Reading a nanobody interface through its mutants

The target is RNA 2',3'-cyclic phosphodiesterase from Methylomonas.

Target sequence: MKRLFFALWPNQDTRRQCNQLSLKMLGCGKPVAANNLHVTLLFLGLVDAAGQQAVSKAACRIAIEPFCLAFDRVDFWKKPAIVCLRAEQVDRVLSTWVETLTVAALENGIAVDQRPYKPHVTLLRKAKQLPVAEFEPIIWRAEGFCLVESCSTPSGVEYRVLERWGLSA

Starting nanobody, numbered sequentially along the chain: QVQLVESGGGLVQVGGSLRLSCVVSGSKSALVLVGWYRQAPGKRREMVADISLSGSTNYAGSVKGRFTISRDNAKKTSYLQMNNVKPEDTGVYYCRLIYFEGYWGQGTQVTVSS

A model of the two together, with the target as the first chain:
């Protein structure tokens, strides 16, 4: 059993911009490590090898088209205690990818969140308040997506990219 | 494998109506985003309309208000209702699963005559 999710993974420039912004917010929470920054598409939870193969096969059938997300606002979500970047506009490519992966997961007996999809980048965990920070919108160019394993280690959560689909996978 | 079969094309008078159908077979995946495209002689294939699994629609400006896209998920079928047709609507009409693997079918010819 592996804890899996589908995600957009940032290029170096996007990762740098998000990390630099989080450094302006240090008093409001604990920064997410730069290497862990991502946009979740769909959380799968604990999945066995057969389930992993099924969702990977469905992911292979998605036609990859690049798009951009403009992360143009910062929110504080009290219940999860996170500060995150949000994109108000969601490209139809992204929403279609998420819905296709959602349908594939459900058809294979994997319970998934079916609430409306809201892309975000978690910048701070254990957050206490909405930070005051000015920034230019961060443009996230997406040229594909990946399947990621969430691993618990003594030093915290580490993410391992298991498979990539896209132009520069 | 996925197969898409368009039907319902033919000759129609200017101002008339025609209904196109697209049946998807061979796929176990749900139809998530279905689109209709058209290609006039000597022109590039262009988007006409699309419809999401939940029923959200998008239309090209040239057909908005005249064409209606719909779907029947149980039959894996999409429909394009064409009303008040114009000569510029002449062309071969194709359906497609957008952002999903698949080939264009042979399409269905629509010819608008005066």
């Amino acid at each position: 059993m592996k804890r899996l999710f589908f995600a957009l993974w940032p290029n170096q420039d996007t990762r740098r911009q998000c990390n630099q912004l989080s450094l302006k917010m240090l008093g409001c929470g604990k920064p997410v490590a730069a290497n862990n920054l991502h946009v979740t598409l769909l959380f799968l939870g604990l999945v066995d090898a057969a389930g992993q193969q099924a969702v990977s096969k469905a992911a292979c059938r998605i036609a990859i088209e690049p798009f951009c997300l403009a992360f143009d606002r910062v929110d504080f979500w009290k219940k999860p205690a996170i500060v995150c970047l949000r994109a108000e506009q969601v490209d139809r490519v992204l929403s279609t990818w998420v819905e296709t992966l959602t349908v594939a997961a459900l058809e294979n007996g994997i319970a998934v969140d079916q609430r409306p999809y809201k892309p975000h980048v978690t910048l701070l965990r254990k957050a206490k308040q909405l930070p005051v920070a000015e920034f230019e919108p961060i443009i996230w160019r997406a040229e594909g997506f990946c399947l990621v394993e969430s691993c618990s280690t003594p030093s915290g959560v580490e993410y391992r990219v298991l498979e990539r689909w896209g132009l520069s996978a | 494998q996925v197969q898409l079969v368009e039907s319902g094309g033919g000759l129609v008078q200017v101002g008339g109506s025609l209904r196109l159908s697209c049946v998807v077979s061979g796929s176990k995946s749900a139809l998530v985003l279905v689109g209709w495209y058209r290609q006039a002689p000597g022109k590039r294939r262009e988007m006409v309309a699309d419809i999401s699994l939940s029923g959200s629609t998008n239309y090209a400006g040239s057909v908005k208000g005249r064409f209606t896209i719909s779907r029947d998920n149980a039959k894996k079928t999409s429909y394009l209702q064409m009303n008040n047709v114009k000569p510029e609507d002449t062309g071969v009409y194709y359906c497609r699963l957008i952002y999903f693997e698949g080939y264009w079918g042979q399409g269905t010819q629509v010819t608008v005559s005066s």

All structures and binding effects here are computed predictions, and none has been measured.

Q: The binder's L53, in CDR2, rests against target E99, and its N58 grazes target R92. Does L53R with N58D improve predicted complementarity?

A: No, predicted binding worsens sharply, and the starting sequence remains the working design. The mutant finds no reliable pose. Both new charges look complementary to their target neighbors, but that alone appears insufficient.

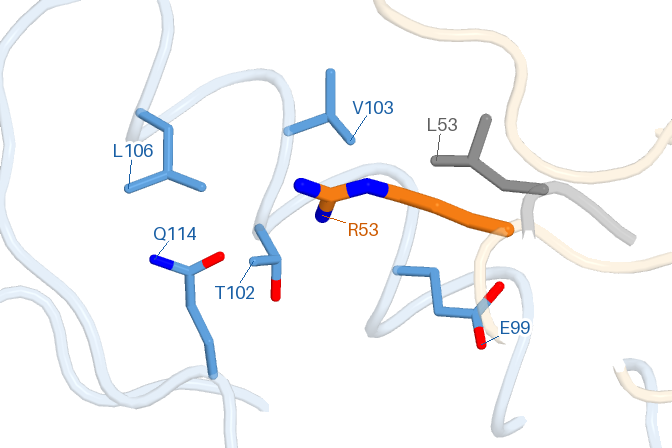
L53R near target E99 and V103, with the old side chain gray, the new one orange and target residues blue. Here and below, any dashes link polar atoms that lie close in one sampled model; a bond that most other predictions lack is treated as absent in the text.

Q: In the binder's CDR3, Y99 lies against target E65, V93 and T96 and bonds backbone to backbone with A63. Binder E101 makes a backbone hydrogen bond and a salt bridge to target R61. Would Y99I with E101G be an upgrade?

A: No, a large predicted downgrade, with no dependable placement. Giving up the ring and the salt bridge together may leave this loop too little support.

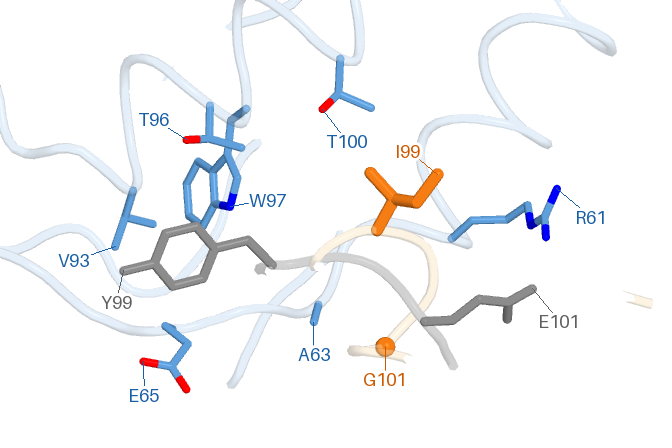
Y99I and E101G laid onto the earlier pose, near target R61, A63 and T96.

Q: Binder D50, in CDR2, forms a salt bridge with target R92, while binder Y99 covers target E65, V93 and T96. Would D50Q with Y99M likely compromise the hold?

A: Yes, the predicted hold is far weaker, and the docking is uncertain. Glutamine has no charge to offer the arginine, a plausible cost, though the methionine may contribute.

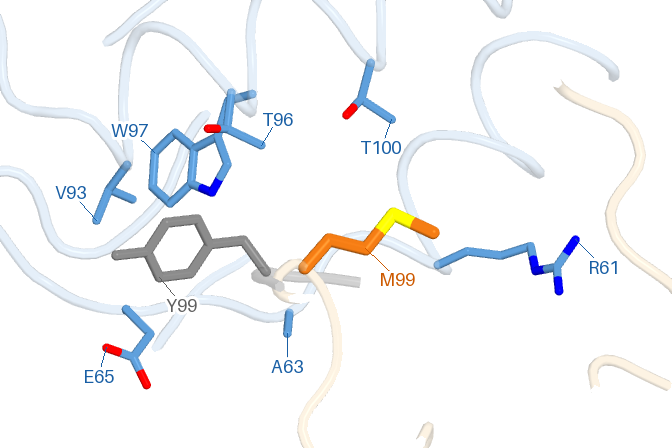
Y99M laid onto the earlier pose, near target E65, V93 and T96.

Q: Binder S52 only brushes target R92, and binder I98 only brushes target T96. Is the S52V, I98V mutant predicted to improve on the working design?

A: No, it is a long step backward, without a convincing pose. Such faint contacts do not explain the loss, though valine may be too bulky for the serine's place.

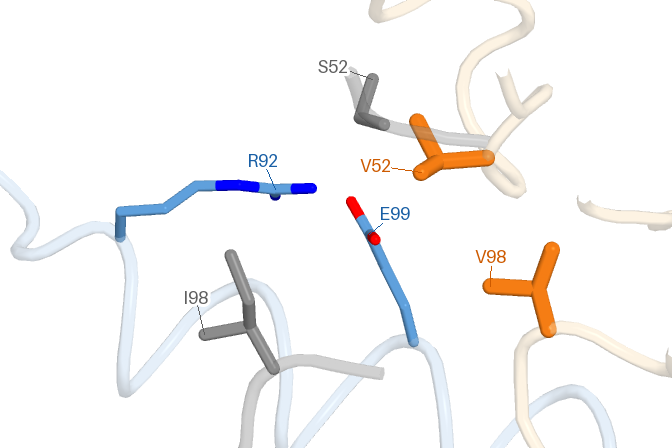
S52V and I98V, with target R92 and E99.

Q: Binder D50 pairs with target R92, which binder N58 just reaches. Does D50Y with N58G improve the modelled fit?

A: No, predicted binding worsens greatly, and no clear pose emerges. A large neutral ring probably cannot stand in for a compact acid beside arginine.

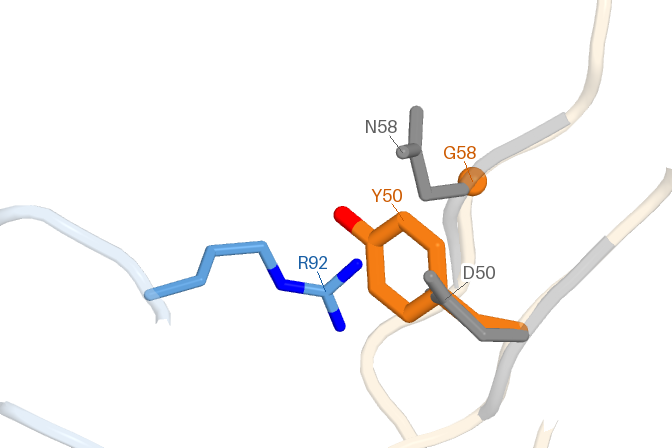
D50Y and N58G laid onto the earlier pose, beside target R92.

Q: Binder E101 holds target R61 by backbone and side chain, while binder G102 has no lasting contact. Suppose someone swapped in E101G and G102D. Would that be an upgrade?

A: Yes, a predicted upgrade, and both replacements enter the working design. G101 only skims R61 and D102 makes no steady contact, but the pose shifts. Binder Y99 leaves target A63, E65 and V93, while binder S29 gains a hydrogen bond to target E107 and binder L53 a backbone bond to target E99. The new seating may outweigh the lost salt bridge. Since E101G also appeared in a losing pair, its effect seems to depend on its partner.

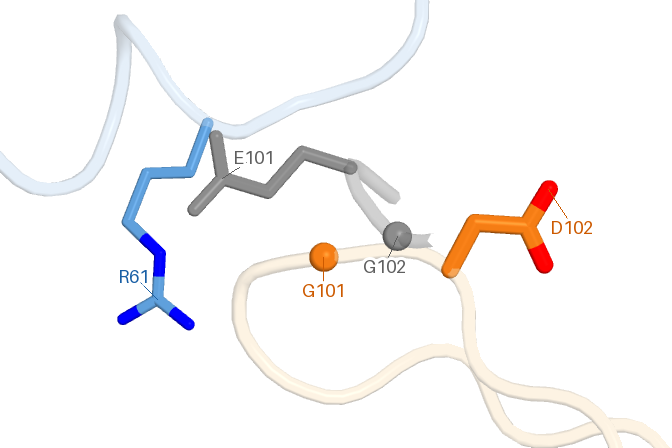
E101G and G102D, with target R61.

Q: Binder S29, in CDR1, now hydrogen-bonds to target E107, and binder L53 meets target E99 through packing and a backbone bond. Would S29A with L53F likely compromise the hold?

A: Yes, severely, in the prediction. F53 keeps the E99 contacts and reaches target V103, but A29 loses E107, and binder F100 loses V103 and its backbone bond to target R61. The missing hydroxyl probably matters, and the new ring may compete for V103.

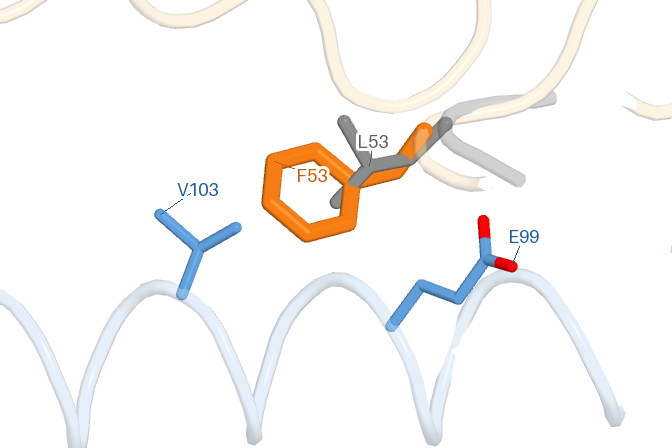
L53F beside target E99 and V103.

Q: Binder V34, in CDR1, has no steady target contact, and binder I98 now leans on target T96. Is the V34L, I98V mutant a predicted improvement?

A: Yes, and both are carried forward. V98 still meets T96, and L34 makes no lasting contact. Binder A30 gains target V103, while binder S29 and L53 lose some packing. The benefit may come indirectly from repacking within the binder. Tolerance of valine here also casts suspicion on S52V in the earlier pair.

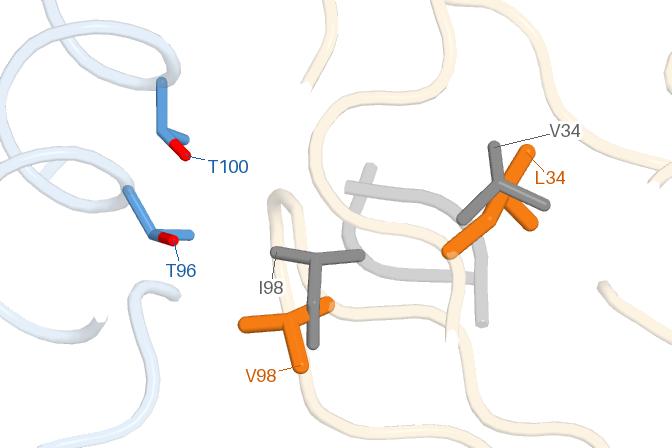
I98V and V34L, with target T96 and T100.

Q: Binder N58 grazes target R92, and binder F100 nestles among target A58, R61, T100, V103 and A104. Does N58K with F100H improve predicted complementarity?

A: No, modelled binding worsens greatly. H100 hydrogen-bonds to target R61 and E107 but abandons the rest of the patch. K58 sits against R92, like charge against like, and binder L33 loses target R92 and T96. The new polar contacts probably cannot repay the lost nonpolar burial.

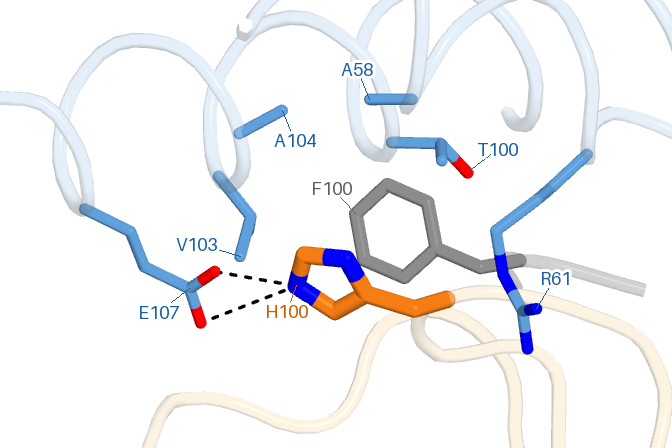
F100H among target A58, R61, T100, V103, A104 and E107.

Q: Binder A30 rests on target V103, and binder Y99 now scarcely reaches target I62 and T100. Would A30P with Y99A be an upgrade?

A: Yes, a predicted upgrade, and the working design takes both. P30 keeps V103, while A99 lightly touches target R61, I62, A63 and T100. The contacts change too little to explain the gain. Proline may stiffen CDR1, and the tyrosine seems dispensable since the pose shifted.

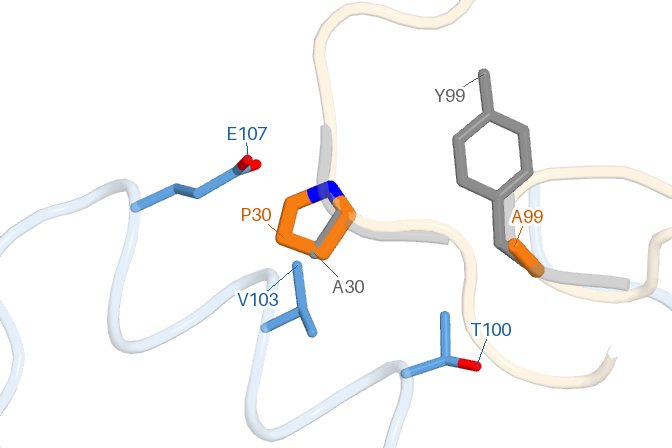
A30P and Y99A, with target T100, V103 and E107.

Q: Binder D50 keeps its salt bridge to target R92, and binder S52 skims target R92 and E99. Would D50E with S52K likely compromise the hold?

A: Yes, the expected hold is much poorer, with no trustworthy pose. Glutamate preserves the charge, so its extra reach may be the trouble, or the lysine may crowd and repel R92.

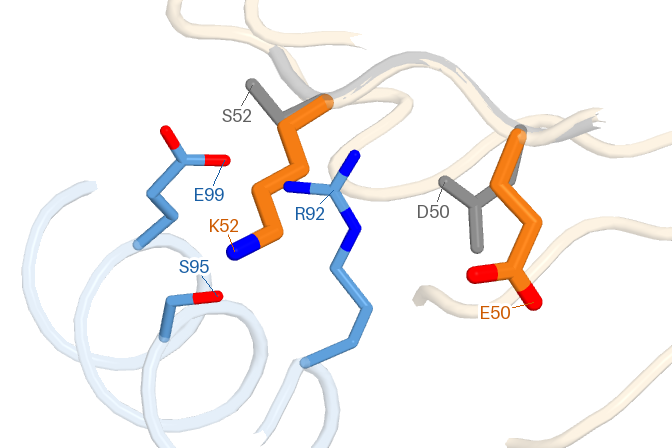
S52K and D50E laid onto the earlier pose, near target R92 and E99.

Q: Binder V32, in CDR1, fits against target E99 and T100, and binder T57, in CDR2, brushes target R92. Is the V32H, T57Q mutant predicted to be an improvement?

A: No, a major step backward, and its placement is unresolved. A polar ring may not fit where the small valine meets the helix.

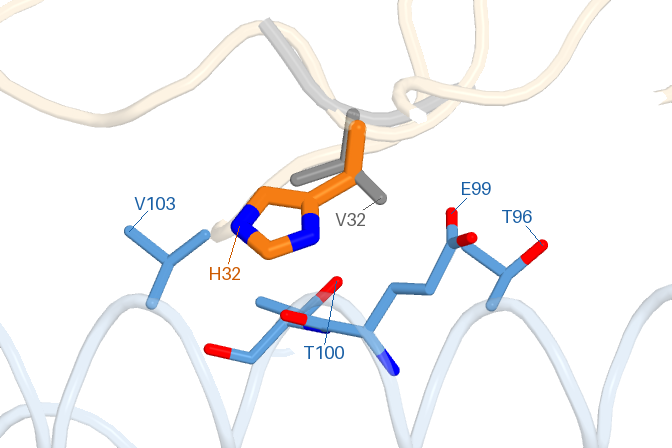
V32H laid onto the earlier pose, near target T96, E99 and T100.

Q: Binder L53 bonds through its backbone to target E99, and binder F100 fills the patch around target V103 and A104. Does L53S with F100M improve the modelled fit?

A: No, predicted binding falls steeply, leaving no settled pose. Serine could make the same backbone bond, so the loss may lie in leucine's missing bulk or in trading a rigid ring for a flexible chain.

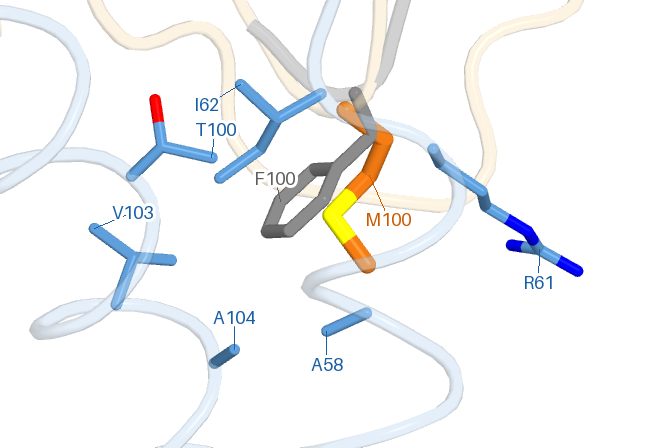
F100M among target A58, R61, T100, V103 and A104.

Q: Binder S52 lies at the edge of target R92 and E99, and binder L53 has its backbone bond to E99. Would S52K with L53R be an upgrade?

A: No, a heavy predicted downgrade, with uncertain docking. Positive charges might suit E99, but two long side chains could crowd CDR2, and R92 is positive too.

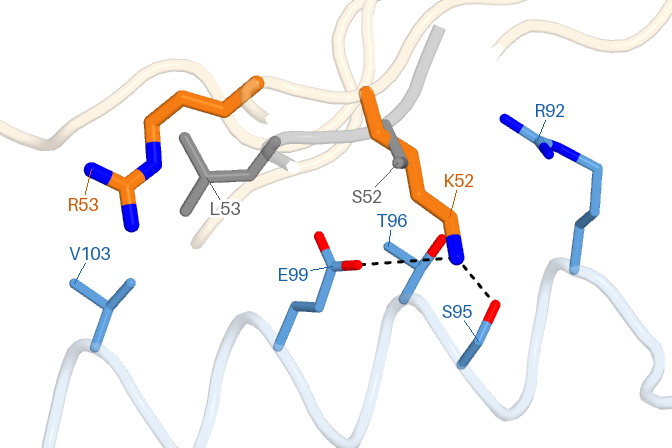
S52K and L53R near target R92, E99 and V103.

Q: Binder D50 is paired with target R92, which binder I51 hardly touches. Would D50Q with I51Q likely compromise the hold?

A: Yes, the prediction is far worse, and no credible pose appears. The salt bridge is again impossible, and glutamine at 51 may disturb a position that usually faces a nanobody's core.

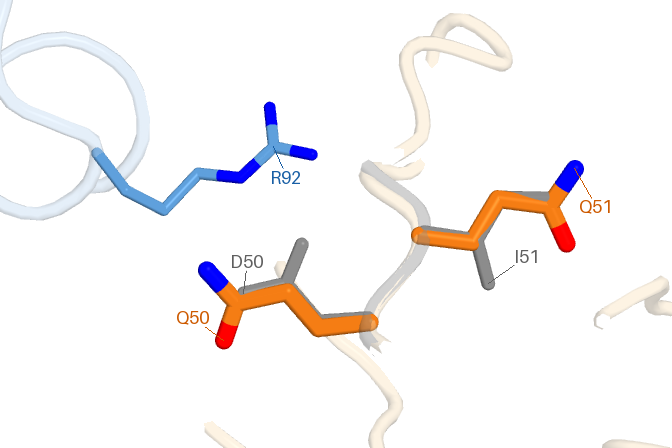
D50Q and I51Q laid onto the earlier pose, beside target R92.

Q: Binder L33 spans target R92 and T96, and binder S56 makes a backbone hydrogen bond to R92. Is the L33S, S56Y mutant a predicted improvement?

A: No, a large step backward. S33 keeps only T96, and Y56 has no stable contact. Both positions let go of R92, which probably accounts for the drop.

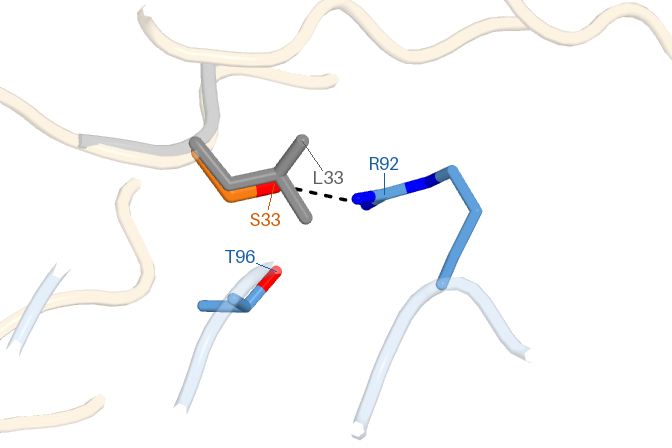
L33S beside target R92 and T96.

Q: Binder S52 lightly touches target R92 and E99, and binder F100 sits among target A58, R61, T100, V103 and A104. Does S52N with F100Y improve predicted complementarity?

A: No, computed binding worsens greatly. N52 gains a hydrogen bond to E99, but binder L53 and S54 lose their backbone bonds to it. Y100 loses V103, and binder S29 releases target E107. Even modest additions seem to unseat neighboring contacts.

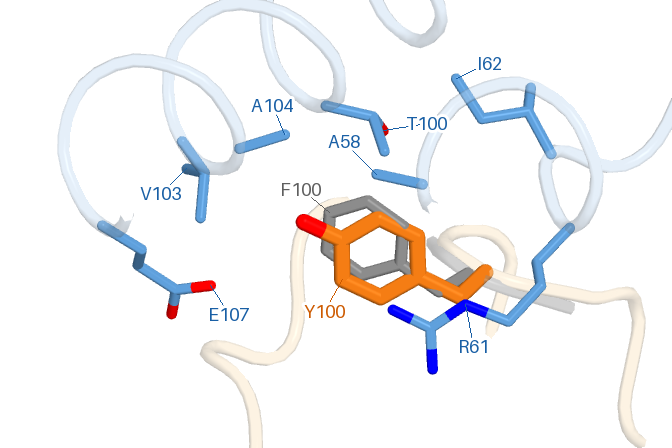
F100Y among target A58, R61, T100, V103, A104 and E107.

Q: Binder F100 occupies that same patch, and binder G101 now bonds backbone to backbone with target R61. Would F100T with G101D be an upgrade?

A: No, a steep predicted downgrade, without a reliable pose. Threonine is probably too small for the patch, and aspartate may restrict the backbone despite complementing R61's charge.

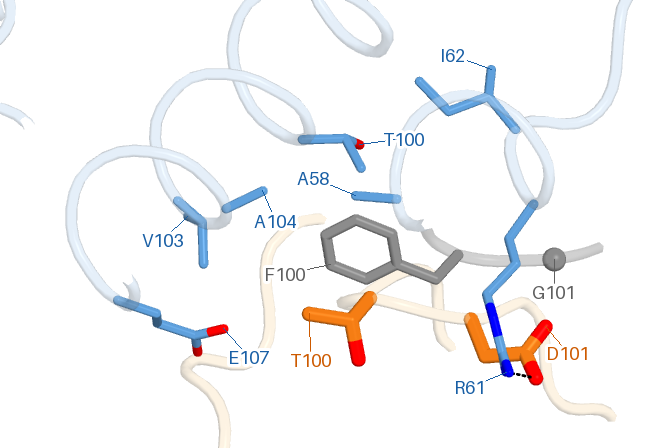
F100T and G101D near target R61, T100, V103 and A104.

The best design overall is the working design, carrying A30P, V34L, I98V, Y99A, E101G and G102D. It is predicted to bind far better than the start, with a confidently modelled interface.

Final sequence: QVQLVESGGGLVQVGGSLRLSCVVSGSKSPLVLLGWYRQAPGKRREMVADISLSGSTNYAGSVKGRFTISRDNAKKTSYLQMNNVKPEDTGVYYCRLVAFGDYWGQGTQVTVSS

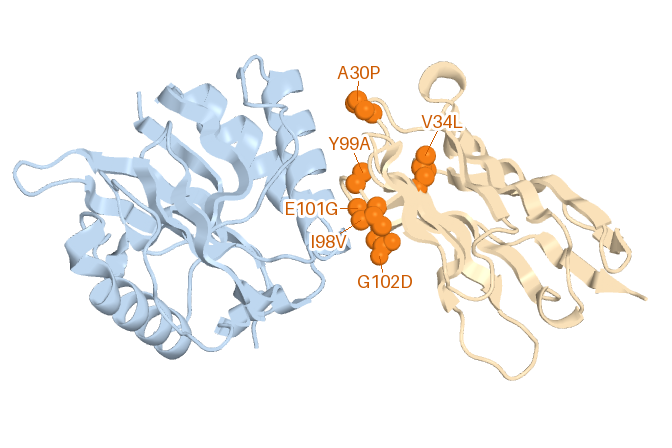
The final complex, with the target pale blue, the binder pale orange and side chains that differ from the start as orange spheres.

What does this target want? The predictions favor phenylalanine at binder position 100, on the largely nonpolar helical patch of target A58, R61, T100, V103 and A104, followed by a glycine whose backbone meets R61. They favor a short acid at binder position 50 for target R92, supported by binder L33 and the backbone of S56. Binder L53 and S54 supply hydrogen bonds to target E99, and binder S29 offers a hydroxyl to target E107. Compact nonpolar side chains at binder positions 30, 32 and 98 cover target V103, T100 and T96.

Because replacements came in pairs, these preferences are inferences. Within that limit, the predictions argue against enlarging binder S52, replacing D50, L53 or F100, or adding charges to CDR2 simply because an opposite charge lies nearby. They favor keeping those residues and adjusting the loops around them.